# Nanobody substitutions at the LptC interface

The target is LptC, the periplasmic protein of the LPS export ABC transporter, from Bacteroidota.

Target sequence: MKIKIILTMLSFAVLIACNTKDNRSFVPGIYINNTSGNYSIADDTLNIQASVGNRFTIERKTGFNLIRNGKKEKREHETESWNAILDEKIGVLTETKRGKSLIFYPDSNMLMIGKRVYKKLN

Starting nanobody, numbered sequentially rather than by an antibody scheme: QVQLVESGGALVQPGGSLRLSCAASGFDFDYKSMRWYRQAPGKEREWVAGMYGSSGSTSYEDSVKGRFTISRDDARNTVYLQMNSLKPEDTAVYYCNVFDFDHYWGQGTQVTVSS

Folding the sequences together gives this model.
Amino acid sequence: MKIKIILTMLSFAVLIACNTKDNRSFVPGIYINNTSGNYSIADDTLNIQASVGNRFTIERKTGFNLIRNGKKEKREHETESWNAILDEKIGVLTETKRGKSLIFYPDSNMLMIGKRVYKKLN
Amino acid sequence: QVQLVESGGALVQPGGSLRLSCAASGFDFDYKSMRWYRQAPGKEREWVAGMYGSSGSTSYEDSVKGRFTISRDDARNTVYLQMNSLKPEDTAVYYCNVFDFDHYWGQGTQVTVSS
């Protein structure tokens, strides 16, 4: 007479508080892209700050050196300011003047504008 | 989309003058640095003049200093290159340039200074 032991797996559901980064909380910060090419070497910095509601301001600072005759020239600097609106559900910040999209990837600590990757500073 | 359209290139005699124009669109033109480059046949594209957007400062390649003047009209989103005392060495295709995440160029405008 063989007794079949039915093993009931008691799954202890550990309620782990969802430590989800929502898109709104990730968005503020400083983001950097570095590029080089035939005509310049550039650093591009986005300082993103929350405003009222789903509105954000972005201060863009670009530092670059033109390349002339194979030589790096003096550092030039440009600053611009953008206003933007966040669609929190999809993690997209849309700049209001040109409709430029900033796509946020909190799990990778970055945003993208087109193919350009901007890494968030810690 | 960033667009730059150069115009005003022509055939001129040595010592003559031309004004080039570059109509810009698709970016925030106000305070944006704008530049002129040129490319002579068989040569690399070279920087000629620049205007720094936030300060309005200008700079020039040594061979054009005192002859060329860069200026802008923010109401028309247009940058100009006034070229005086033109020399055969100034013969080139002239390009407008802006850096906005990348370098953007117009189609160019041909300047020919005949001897």

All structures and binding outcomes here come from computation, not measurement.

## The target's Tyr39 loop and the binder's CDRs

Q: What does H103Y, in the binder's CDR3, do?

A: It is predicted to impair binding, so the starting design remains the incumbent. His103 rests against the target's Tyr39 and Ser40 and hydrogen-bonds to the serine. With tyrosine, the binder cannot be placed reliably on the target. The larger ring may fit poorly, but no dependable structure shows this.

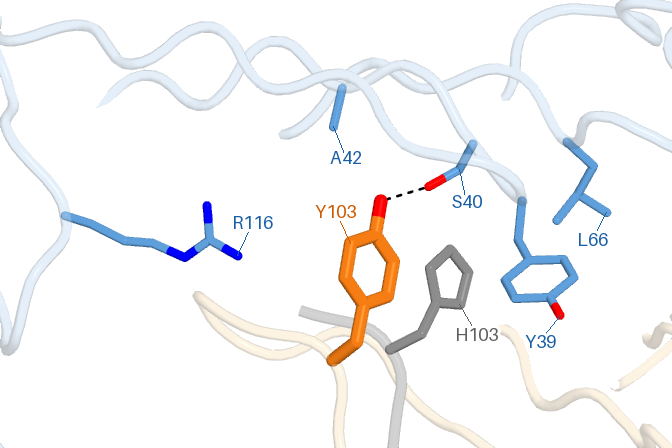
H103Y, with the old side chain in gray, the new one in orange, and target residues including Tyr39 and Ser40 in blue. Dashes in these pictures mark polar contacts in a single prediction; the text counts only contacts that most of the models share.

Q: How does Y31N, in CDR1, fare?

A: This mutant ranks better and becomes the incumbent. Neither tyrosine nor asparagine holds a consistent contact with the target here. Elsewhere, the binder's framework Tyr37 comes to lie against the target's Tyr39, so the benefit may be indirect.

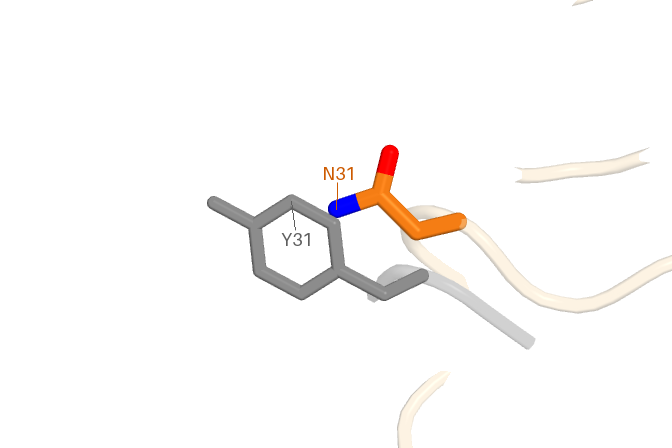
Y31N, with no target residue near enough to be drawn.

Q: What happens with H103V, a small hydrophobic side chain in CDR3?

A: The ranking is about unchanged, and histidine stays. Valine gives up the hydrogen bond to the target's Ser40 and sits against its Tyr39 and Leu66. The binder's framework shifts too: Tyr37 and Trp105 leave target Tyr39, while Tyr37 and Glu44 form hydrogen bonds to target Glu73 and Asn69, respectively. The gains and losses seem to cancel.

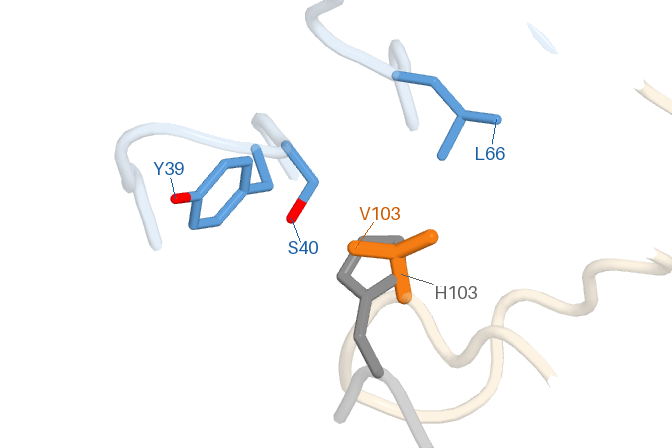
H103V beside the target's Tyr39, Ser40 and Leu66.

Q: How does the CDR3 pair F99I/H103E compare?

A: It ranks far better, and both substitutions are carried forward. Where Phe99 lies against the target's Ala42, Thr62 and Phe64, the smaller Ile99 meets Ser40 and Phe64. Glu103 keeps the hydrogen bond to target Ser40, reaches Gly37, and adds hydrogen bonds to the backbone of Asn38, Tyr39 and Ser40.

A carboxylate suits a loop that offers backbone NH groups, which may explain part of the gain, but neither substitution is tested alone. Their neighbours also adjust: the binder's Asp100 gains a backbone hydrogen bond to target Arg116, and Phe101 trades target Arg60 and Trp82 for Asn33 and Asn34.

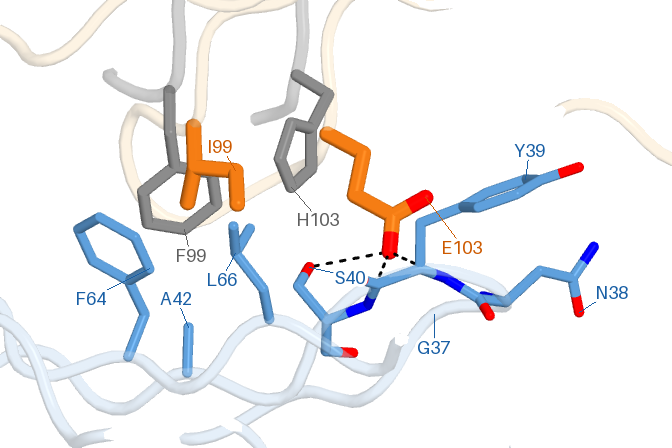
F99I/H103E with target residues including Gly37, Asn38, Tyr39, Ser40 and Phe64.

## Around the target's Arg60, Arg98 and Arg116

Q: What is the effect of F101D, in the middle of CDR3?

A: Predicted binding is impaired, and the incumbent stands. Phe101 covers a broad patch of the target, comprising Asn33 to Thr35, Ala42 to Asp44, and Arg116. Aspartate only grazes this area, and the hydrogen bonds from the binder's Asp100 and Tyr104 to Arg116 disappear. Lost coverage is a likely cause, perhaps compounded by placing a negative charge near target Asp44.

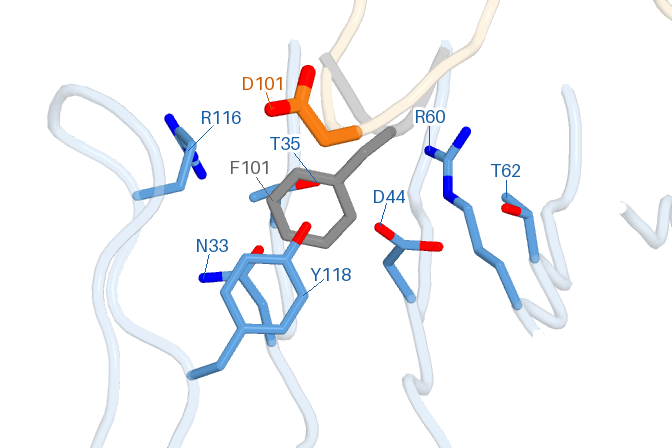
F101D among target residues including Asn33, Asp44, Arg60 and Arg116.

Q: What comes of enlarging a CDR1 ring with F27W?

A: The mutant ranks far worse and is dropped. The backbone of Phe27 hydrogen-bonds to the target's Arg98, whereas Trp27 makes only marginal contact with it. The bulkier ring probably displaces the loop, and a salt bridge regained between binder Arg35 and target Glu76 does not compensate.

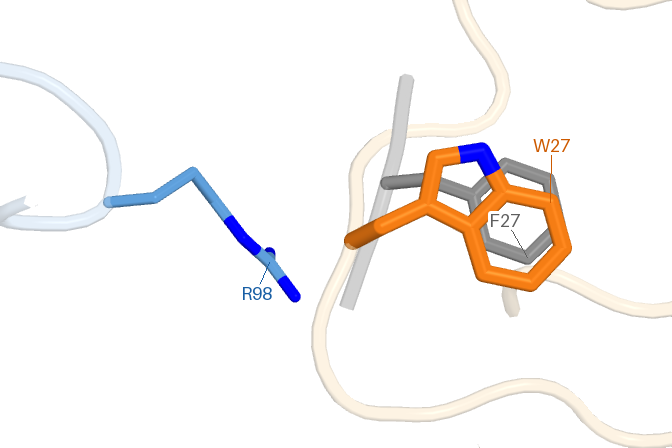
F27W next to the target's Arg98.

Q: Where does N31K/D100L, spanning CDR1 and CDR3, rank?

A: It ranks worse, so neither substitution is kept. Position 31 only brushes the target's Glu78, whether as asparagine or lysine. Asp100 has a salt bridge to target Arg60 and a backbone hydrogen bond to Arg116, while leucine manages just a backbone hydrogen bond to Arg60. The binder's Lys32 also loses its salt bridge to Glu78. Lost charge pairing is a plausible cause, though the two substitutions' effects cannot be separated.

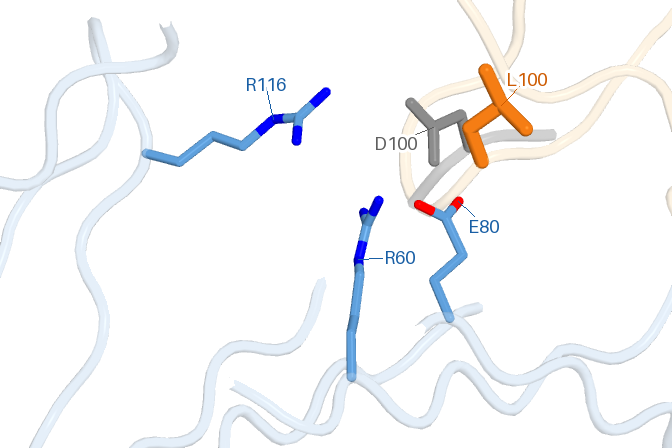
D100L with the target's Arg60, Glu80 and Arg116.

Q: What about F101T/D102V, at adjacent CDR3 positions?

A: Predicted binding stays about level, and the incumbent is retained. Threonine covers less of the target than phenylalanine but hydrogen-bonds to its Asp44 and Arg60. Val102 rests against target Arg116 without the salt bridge that Asp102 makes, and the binder's Asp100 takes over that pairing. These new polar contacts may offset the loss of the ring.

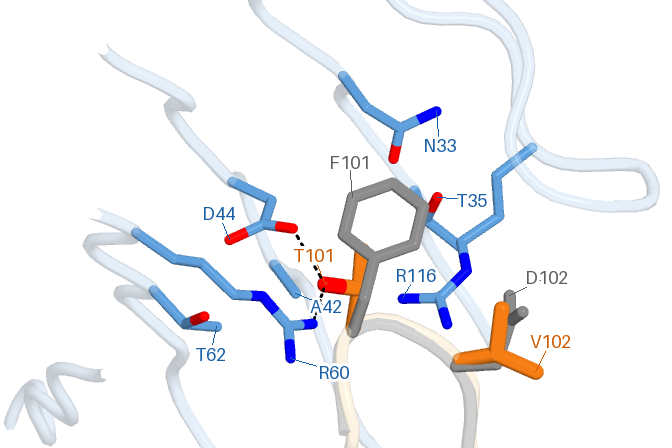
F101T/D102V with target residues including Asp44, Arg60 and Arg116.

Q: How does F101H, a polar ring in CDR3, perform?

A: It is predicted to impair binding and is set aside. Histidine covers much of the same patch as phenylalanine and adds a hydrogen bond to the target's Asn33. However, it misses target Ala42, and the binder's Tyr104 loses its hydrogen bond to target Arg116. The new bond may not repay the cost of removing water from a polar ring.

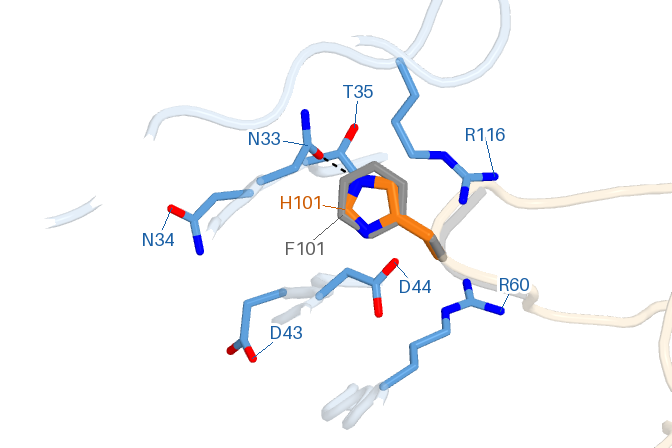
F101H against target residues including Asn33, Asn34, Asp44 and Arg116.

Q: What follows from D100Q, which swaps a CDR3 acid for an amide?

A: The ranking is far worse, and aspartate stays. Glutamine only skims the target's Arg60 and Glu80, losing both the Arg60 salt bridge and the backbone hydrogen bond to Arg116. The binder's Phe101 also slips off target Asn33, Asn34 and Thr35. This single substitution suggests that Asp100 anchors the loop, and that its pairing with Arg60 outweighs any repulsion from Glu80.

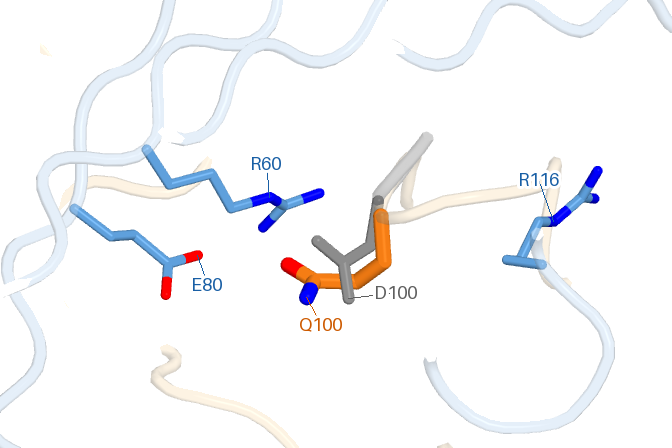
D100Q near the target's Arg60, Glu80 and Arg116.

## CDR1 and CDR3 across the target's strands

Q: How does D28N/I99R, making CDR1 and CDR3 more positive, turn out?

A: It is predicted to impair binding greatly and is discarded. Asp28 forms salt bridges with the target's Lys97 and Arg98, which neutral asparagine contacts only faintly. Arg99 keeps isoleucine's contacts with target Ser40 and Phe64 and adds a hydrogen bond to the serine, but it brings positive charge close to target Arg116. Either electrostatic change, or both, could be responsible.

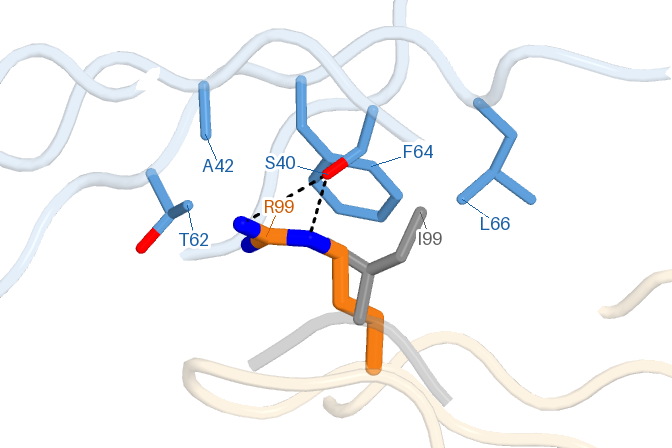
I99R with target residues including Ser40, Ala42 and Phe64.

Q: What does Y104D do at the end of CDR3?

A: This mutant ranks far worse, leaving the incumbent in place. Tyr104 hydrogen-bonds to the target's Arg116. Aspartate could in principle pair with arginine, but the mutant yields no trustworthy bound structure. Tyrosine's reach or its support of the loop may matter, though the contacts cannot settle this.

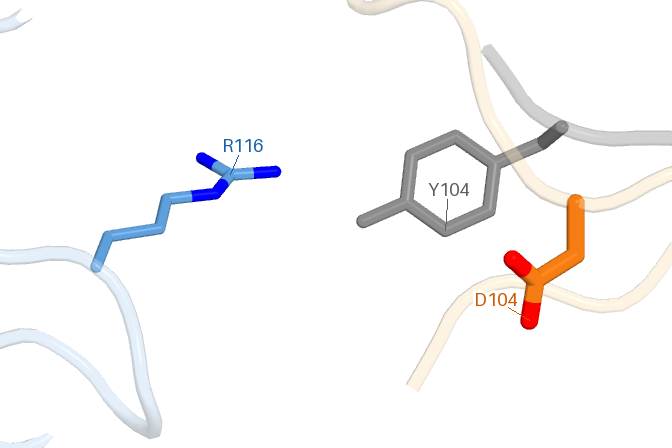
Y104D, laid onto the incumbent's pose, beside the target's Arg116.

Q: How does I99L, an exchange of isomers in CDR3, compare?

A: Leucine ranks worse, so isoleucine remains. The side chain still meets the target's Phe64 but no longer Ser40. The backbone hydrogen bonds from binder Phe27 to target Arg98 and from binder Asp100 to target Arg116 are lost, although Asp100 gains a salt bridge to Arg98. Side-chain shape here appears to influence how both loops sit.

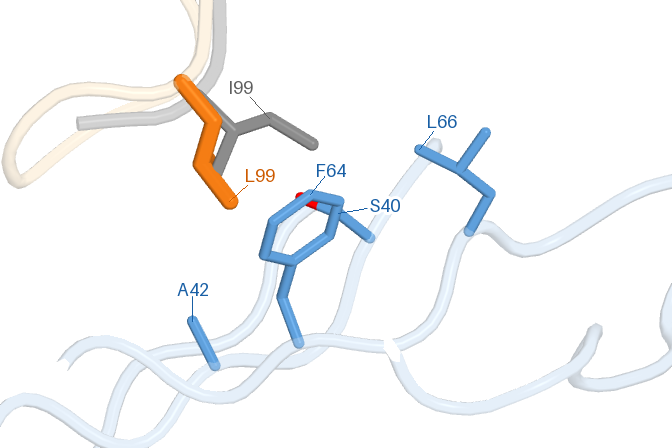
I99L beside the target's Ser40, Ala42, Phe64 and Leu66.

Q: What is the result of F27W/D100S, in CDR1 and CDR3?

A: Predicted binding is greatly impaired, and neither substitution is adopted. In the incumbent, Phe27 engages the target's Arg98, and Asp100 its Arg60 and Arg116. The mutant's placement is too uncertain for contacts to be read. Since F27W alone already ranks far worse, serine's share of the loss is unknown.

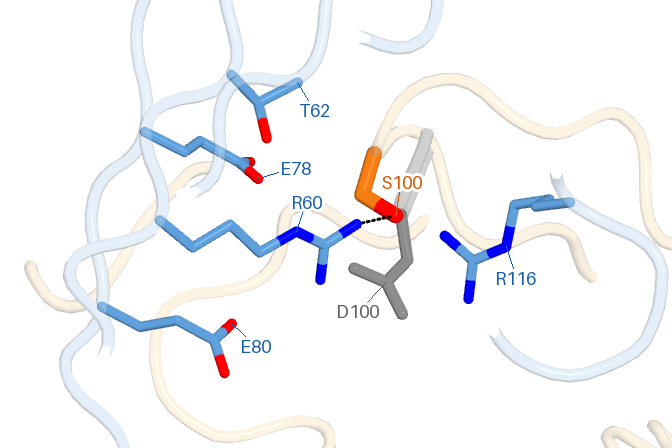
D100S with target residues including Arg60, Glu80 and Arg116.

## The target's Phe64, Leu66 and Glu76

Q: How does Y52L, in CDR2, affect the design?

A: It ranks about the same, and tyrosine is retained. Tyr52 lies against the target's Glu76, which leucine scarcely reaches. That contact seems to contribute little.

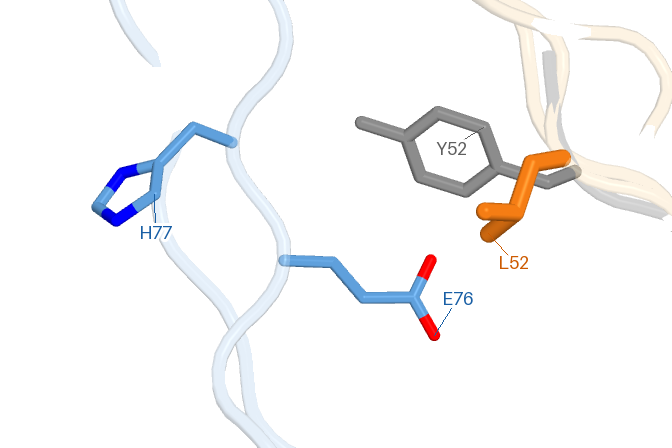
Y52L near the target's Glu76 and His77.

Q: What happens when R35F replaces a charge in CDR1 with a ring?

A: It is predicted to improve binding, and the mutant becomes the incumbent. In the starting design, Arg35 forms salt bridges with the target's Glu76 and Glu78, but by this stage it only leans on Leu66. Phenylalanine contacts both Phe64 and Leu66 of the target. A nonpolar ring probably suits this hydrophobic patch better than an unpaired charge, even though binder Ser33 loses its hydrogen bond to Glu76.

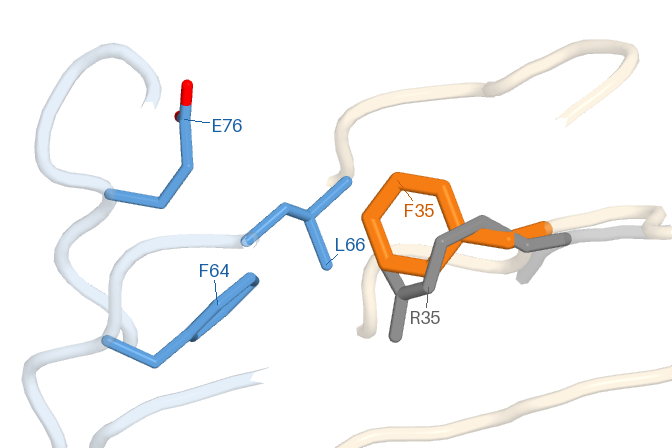
R35F with the target's Phe64, Leu66 and Glu76.

## The whole interface

The best design overall carries Y31N/R35F/F99I/H103E. It ranks far better than the start, and its interface is predicted with confidence.

Final sequence: QVQLVESGGALVQPGGSLRLSCAASGFDFDNKSMFWYRQAPGKEREWVAGMYGSSGSTSYEDSVKGRFTISRDDARNTVYLQMNSLKPEDTAVYYCNVIDFDEYWGQGTQVTVSS

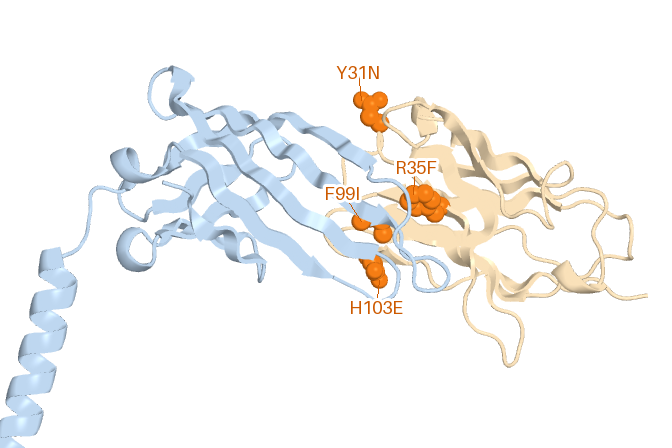
The final complex, with the target in pale blue, the binder in pale orange, and side chains that differ from the start as orange spheres.

The predictions favor a binder that meets the target's Phe64 and Leu66 patch with hydrophobic side chains: phenylalanine at 35, and isoleucine rather than leucine at 99. Together with Ile99, they favor Glu103 as a hydrogen-bond acceptor for the target's backbone from Asn38 to Ser40, while the binder's framework Tyr37, Arg45 and Trp105 gather around target Tyr39.

Across the charged surface, the favored design pairs opposites: binder Asp100 with target Arg60, Asp28 with Lys97 and Arg98, and Lys32 with Glu78 and Glu80. The evidence is most direct for Asp100. Binder Phe27 and Tyr104 are worth keeping, as is Asn31, although its contacts do not explain its benefit. At 101, phenylalanine is preferred to aspartate or histidine, but threonine paired with Val102 does about as well. Position 52 tolerates leucine.

The predictions argue against tryptophan at 27, tyrosine at 103, aspartate at 104, removing the acid at 100, and the added positive charge of D28N/I99R.